The starting design is a 63-residue minibinder that lays its second and third helices against the target, a DUF4240 domain-containing protein from Bacteroidota.

Target: MTEEKFWEIIEKSWQDSPELKKQRDEANNDENSLEQLSYQLEEDITENYIKRLSKLKKEELTKFIHILEERIYHIDRKEIHTYTDGSDDGFLYCRCFILGMGKSYYELIDKTPSKAKFDLEAEGFGFSAYQVYEELFNEEFDRYSKHSMESCSNSEGWIE

Starting design: MTEEEFADDELARFLYEYMVRRFAEGKGVSEHELERILRRLERRDPSGEAARAMRRLYEELRR

Folding the sequences together gives this model.
């Protein structure tokens, strides 16, 4: 499992719903379009994503989840928080949305935090990989062993 | 009354239909999700009318 393969799985989850992929690709960072997509991300896209993750072997899903946690940790920064959410609880879910929208959107917000949108969340997408792991293998995933997804855990992003 | 309050706005109508569907499926909507939806409607309609209408809908559906 590589970072390239990580993003490919997310992109294929969108490709499994061609009309939603088209809506995403044509959204042009429009707030109303992105908000409507956030509900579809949590529902149809997450369903597609779960099906694709369920095909991974244990070792590959473990590596996938470690990349997921690191990519969420990476955007745990005050500058991104400023443009997404004023509460600590919601910020994690906003970062789940940023990642769930795919590599292009993730890189846009990573480079240009001011392009983020307020209160767009995707908790269900962000946490579904843990549920897949636990259901397939009948054991809890050892969360945050390398990077924590919790808000403010990336101290370099909050110091200024 | 509630449908008409949401009719002029694509996003508000989408959120109305979402709320109705969640309760029809027996899934409901958490307090966190409701608060997020209300904040979105307040940003869109500063008068608060859309948010108040959505809160009334929520209370009717959870009964």
């Amino acid at each position: 499992m590589t970072e390239e393969k990580f993003w490919e799985i997310i992109e294929k989850s969108w490709q499994d719903s061609p009309e939603l992929k088209k809506q995403r690709d044509e959204a042009n960072n429009d707030e109303n379009s992105l908000e409507q997509l956030s509900y579809q991300l949590e529902e149809d896209i997450t369903e597609n994503y779960i099906k694709r993750l369920s095909k991974l072997k244990k070792e590959e899903l473990t590596k996938f989840i470690h990349i997921l946690e690191e990519r969420i940790y990476h955007i745990d920064r005050k500058e991104i928080h400023t443009y997404t959410d004023g509460s600590d609880d919601g910020f994690l879910y906003c970062r789940c949305f940023i990642l769930g929208m795919g590599k292009s959107y993730y890189e846009l917000i990573d480079k240009t935090p001011s392009k983020a949108k307020f209160d767009l969340e995707a908790e269900g997408f962000g946490f579904s990989a843990y549920q897949v792991y636990e259901e397939l293998f009948n054991e809890e995933f050892d969360r945050y062993s390398k990077h924590s997804m919790e808000s403010c855990s990336n101290s370099e992003g909050w110091i200024e | 009354m509630t449908e008409e309050e949401f009719a002029d706005d694509e996003l508000a109508r989408f959120l109305y239909e979402y709320m109705v569907r969640r309760f029809a499926e027996g899934k409901g909507v958490s307090e966190h999700e409701l608060e997020r939806i209300l904040r979105r409607l307040e940003r869109r309609d500063p008068s608060g009318e859309a948010a108040r209408a959505m809160r009334r809908l929520y209370e009717e559906l959870r009964r």

On binder helix 2, L11, F14, L15 and Y18 rest on the target helix carrying E35, Q36 and Y39, while R21 pairs with target E43. From helix 3, H32, R36, R39, R40 and R43 reach a largely acidic surface that includes target E31, D119 and E121. Every structure and binding outcome here is computed, and none has been measured.

## Mutant 1: I37M

Judged against the starting design, our first incumbent, I to M at position 37 confers no appreciable change in predicted binding. On helix 3, isoleucine only grazes target Y39. The longer methionine packs against that ring, and binder E33 gains a hydrogen bond to it, but these additions apparently count for little. I37 stays.

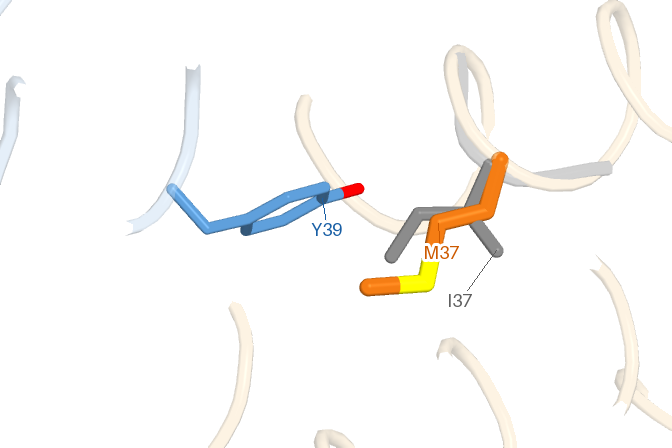
I to M at binder position 37 beside target Y39, with the old side chain gray, the new one orange and target residues blue. The close-ups each come from a single predicted structure, whose polar contacts are dashed; some don't hold up in repeat predictions, and the text doesn't count them.

## Mutant 2: R40M

With R to M at position 40, the modelled association with the target seems to improve. This helix 3 arginine forms salt bridges with target E31 and E35 and a hydrogen bond to the F118 backbone. Methionine keeps only the packing on E35, while binder E33 gains a hydrogen bond to target Y39. Exposed salt bridges often barely repay the cost of shedding water, which may explain why a neutral chain does better. This mutant becomes the incumbent.

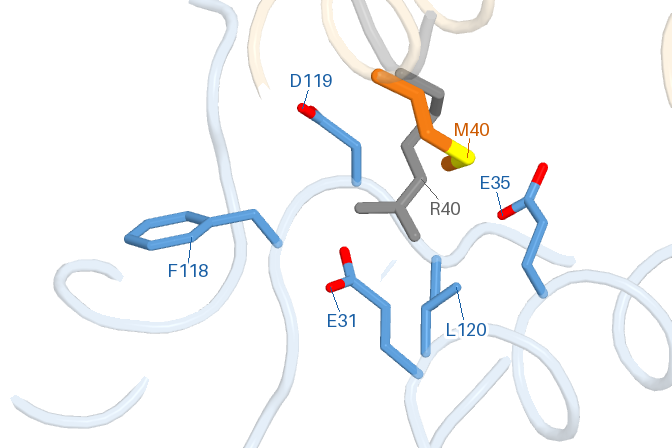
R to M at position 40, with target E31, E35, F118, D119 and L120.

## Mutant 3: H32Y

With H to Y at position 32, the binder is expected to bind less tightly. Both rings, projecting from helix 3, pack on target Y93 and E121 and hydrogen-bond to E121. Binder R36 even gains a salt bridge with E121, so the contacts do not explain the decline. H32 is kept.

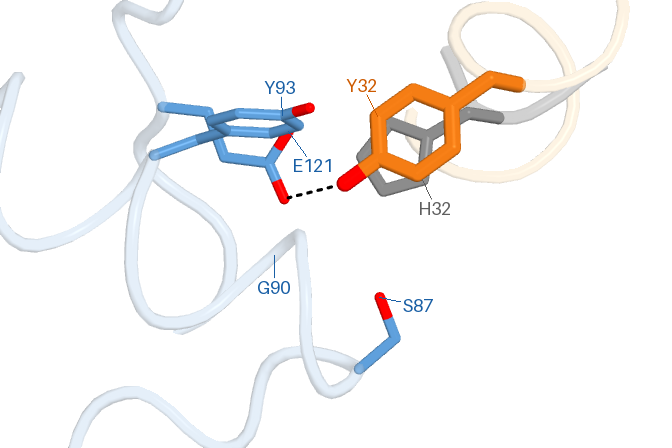
H to Y at position 32, with target S87, G90, Y93 and E121.

## Mutant 4: R36Q

Judged against the incumbent, R to Q at position 36 confers greatly diminished predicted binding. From helix 3, this arginine forms a salt bridge with target E35, hydrogen-bonds to Y39 and the D119 backbone, and packs on D119 and E121. Glutamine, shorter and uncharged, probably cannot link that helix and loop. The mutant has no reliable modelled placement and is dropped.

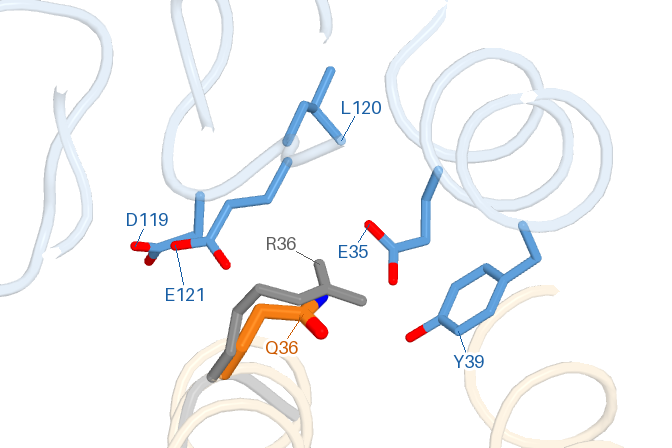
R to Q at position 36, overlaid on the earlier design's pose, with target E35, Y39, D119, L120 and E121.

## Mutant 5: R36S

With R to S at position 36, the predicted association seems to deteriorate sharply. Again the complex cannot be modelled with confidence. Serine, like glutamine, can hydrogen-bond, so polarity alone appears insufficient: the site probably needs arginine's reach and charge. R36 stays.

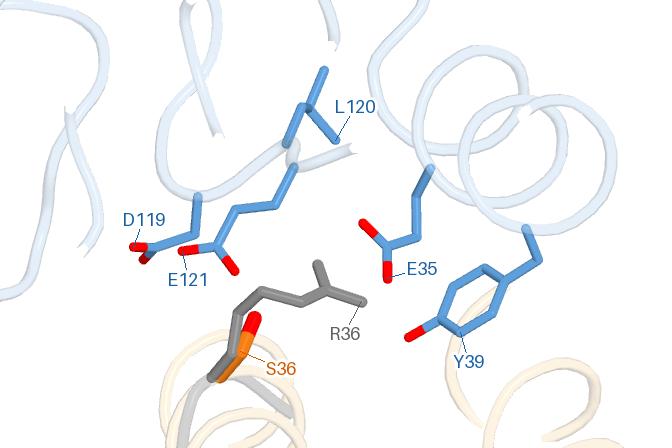
R to S at position 36, overlaid on the earlier design's pose, with target E35, Y39, D119, L120 and E121.

## Mutant 6: L15A

With L to A at position 15, the binder is expected to bind much more tightly. Leucine packs on target Y39, which alanine only brushes. Its helix 2 neighbors gain, however: L11 now packs on target N32, and Y18 and R21 on target E43. Binder E33 loses its hydrogen bond to target Y39 but also escapes the like charge of E121. Removing bulk plausibly lets the helix settle closer. This is the new incumbent.

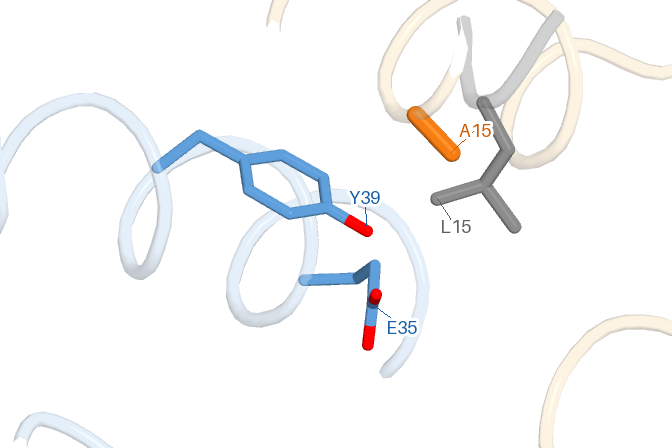
L to A at position 15, with target E35 and Y39.

## Mutant 7: A15Y

Relative to the incumbent, A to Y at position 15 confers much weaker predicted binding. Tyrosine packs on target E35 and Y39 and hydrogen-bonds to E35, and binder E10 and E33 add hydrogen bonds too. Yet binder Y18 and R21 lose their packing on target E43, and R21 its salt bridge with D44. The large ring seems to prop that end of the helix away. A15 remains.

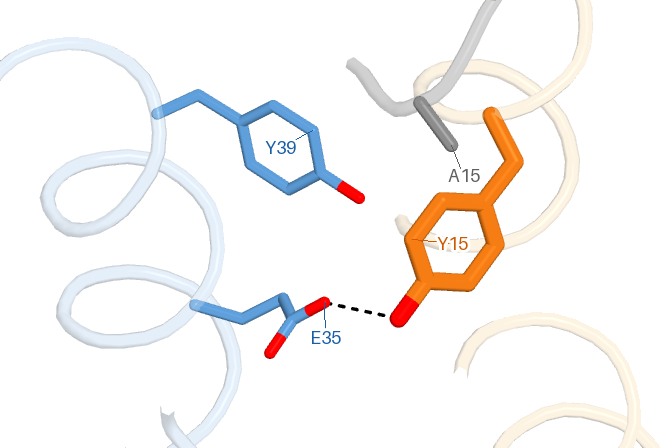
A to Y at position 15, with target E35 and Y39.

## Mutant 8: Y18V

With Y to V at position 18, the modelled association seems to worsen considerably. On helix 2, tyrosine spans target Y39, E42 and E43, whereas valine reaches only Y39. Binder R21 also loses its packing on E43 and its salt bridge with D44. Valine is probably too short to support this patch, and Y18 is retained.

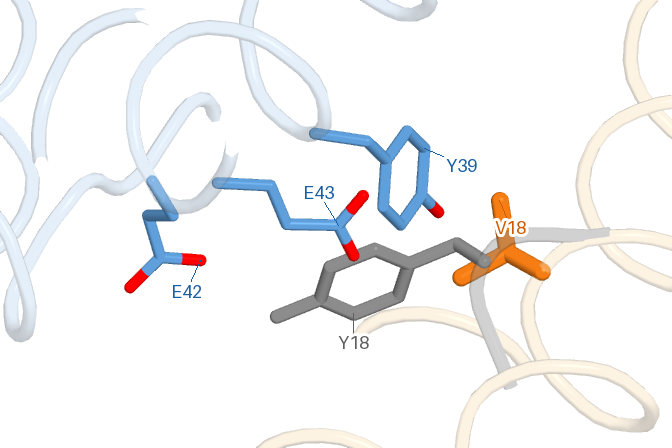
Y to V at position 18, with target Y39, E42 and E43.

## Mutant 9: Y18W

With Y to W at position 18, the binder is expected to bind far less tightly. Tryptophan keeps the packing on target Y39 and hydrogen-bonds to E43, but no longer packs on E42 or E43. Binder R21 loses its salt bridges with target E43 and D44. With both smaller and larger residues faring poorly, tyrosine's particular shape seems to matter. The incumbent stands.

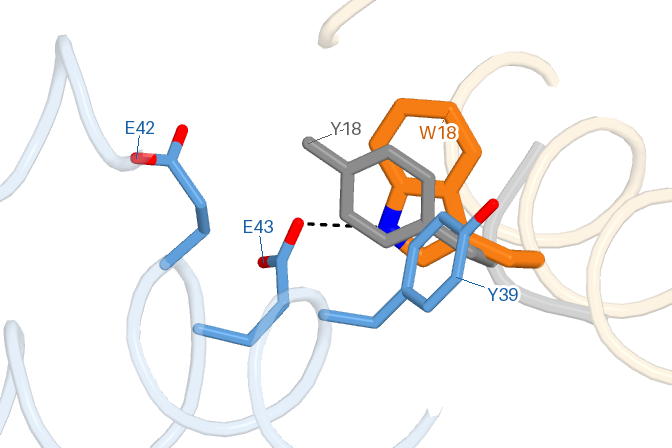
Y to W at position 18, with target Y39, E42 and E43.

## Mutant 10: L11N

Judged against the incumbent, L to N at position 11 confers improved predicted binding. Leucine on helix 2 packs against target N32 and E35, a polar setting for a hydrocarbon. Asparagine preserves that packing and adds hydrogen bonds to target N32 and Q36, which likely outweigh binder R39's lost contact with target S87. The substitution is carried forward.

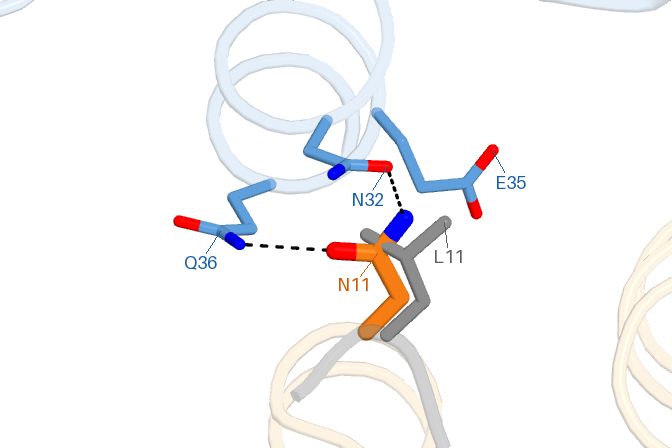
L to N at position 11, with target N32, E35 and Q36.

## Mutant 11: A15L

With A to L at position 15, the predicted association seems to deteriorate markedly. Both residues pack on target Y39 in this background. With leucine back, binder N11 trades its hydrogen bond to target N32 for one to E35, binder Y18 loses contact with target E42, and binder E33 again approaches target E121. As with tyrosine, bulk here appears to unsettle the neighbors. Alanine stays.

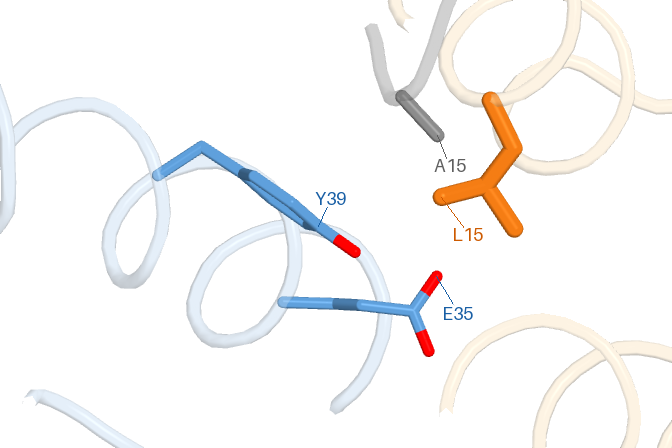
A to L at position 15, with target E35 and Y39.

## Mutant 12: E25H

With E to H at position 25, the binder is expected to bind about as tightly. This helix 2 glutamate lies near the like charge of target E43. Histidine removes that pairing but scarcely contacts E43, suggesting that the repulsion costs little. E25 is kept.

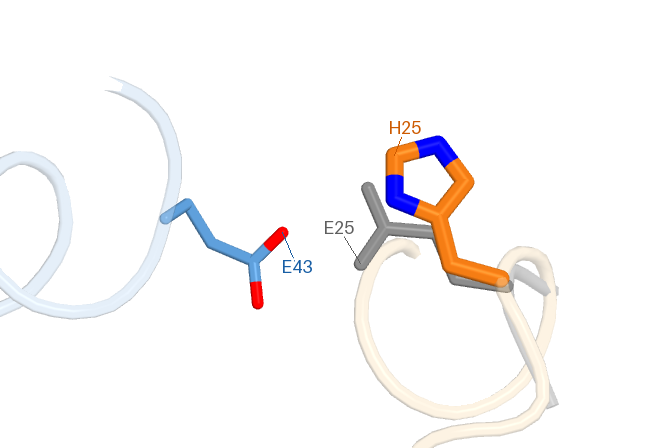
E to H at position 25, with target E43.

## Mutant 13: Y18R

Compared with the incumbent, Y to R at position 18 confers greatly reduced predicted binding. A positive charge looks attractive beside target E42 and E43, but no trustworthy bound arrangement emerges. A flexible arginine presumably cannot reproduce tyrosine's packing across those residues and Y39. The substitution is discarded.

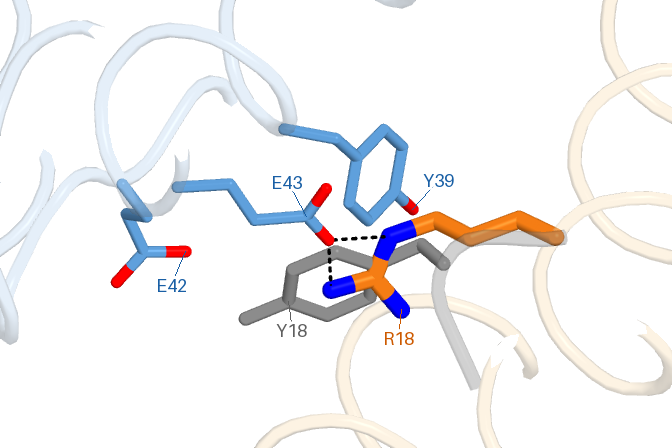
Y to R at position 18, with target Y39, E42 and E43.

## Mutant 14: R22H

With R to H at position 22, the modelled association seems to weaken substantially. Arginine on helix 2 forms a salt bridge with target E43; histidine, mostly uncharged, packs and hydrogen-bonds there instead. Binder K27 also loses its salt bridge with E43, and binder H32 and M40 lose packing on target D89 and E35, respectively. Positive charge here may help seat the whole binder. R22 remains.

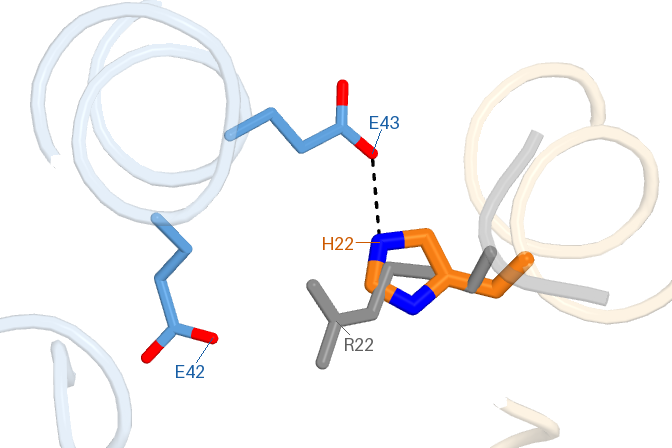
R to H at position 22, with target E42 and E43.

## Mutant 15: F14Y

With F to Y at position 14, the binder is expected to bind just about as tightly. Either ring packs from helix 2 onto target Q36 and Y39, and the added hydroxyl finds no partner on the target. F14 stays.

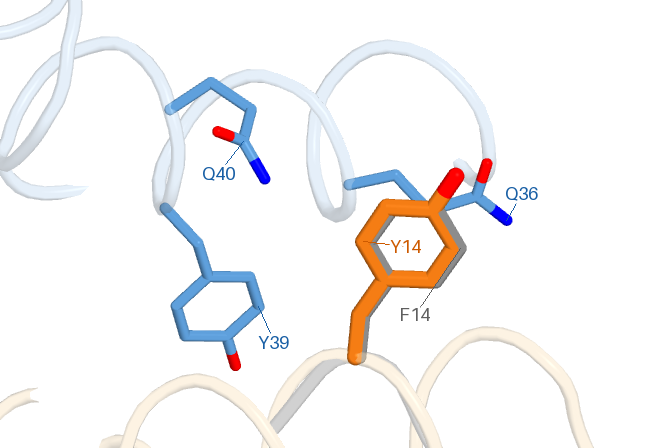
F to Y at position 14, with target Q36, Y39 and Q40.

## Mutant 16: R39Y

Judged against the incumbent, R to Y at position 39 confers diminished predicted binding. This helix 3 arginine hydrogen-bonds to the target G86 backbone and forms salt bridges with D119 and E121. Tyrosine only packs on target F118, while binder R43 loses its salt bridge with D119 and binder N11 its hydrogen bond to target N32. These acidic loops seem better served by a positive charge, and R39 is retained.

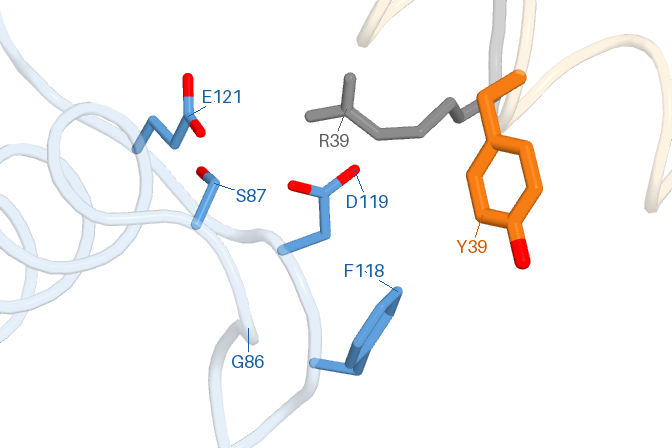
R to Y at position 39, with target G86, S87, F118, D119 and E121.

## What the target asks of a binder

The best design overall is mutant 10, combining R to M at position 40, L to A at position 15 and L to N at position 11. Its interface is modelled with confidence, and it is predicted to bind much better than the starting design.

Final design: MTEEEFADDENARFAYEYMVRRFAEGKGVSEHELERILRMLERRDPSGEAARAMRRLYEELRR

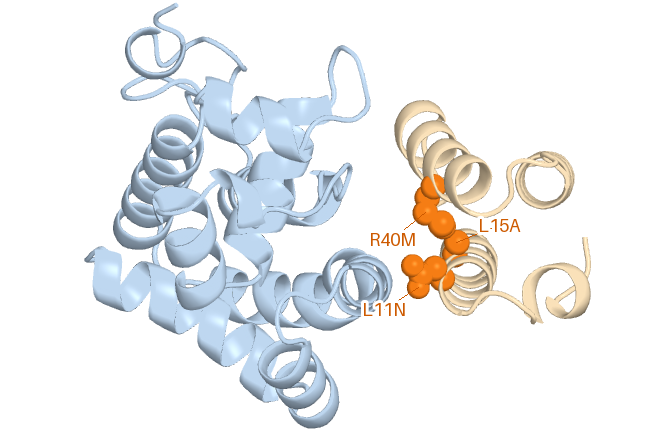
The final complex, with the target pale blue, the binder pale orange and side chains that differ from the start as orange spheres.

Along binder helix 2, the predictions favor a close fit around target Y39: a small alanine at position 15, tyrosine at 18, and either phenylalanine or tyrosine at 14. They prefer a hydrogen-bonding amide at 11, facing target N32 and Q36, and arginine at 22, joining binder R21 and K27 around target E43.

On helix 3, they favor arginines at 36 and 39 against target D119 and E121, and histidine over tyrosine at 32. Charge is not rewarded everywhere, since methionine outperforms arginine at 40, and the substitutions tried at 25 and 37 make little difference. The changes to avoid, by these predictions, are added bulk at 15, replacement of Y18, and loss of the arginines at 22, 36 or 39, even where the new side chain makes a contact of its own.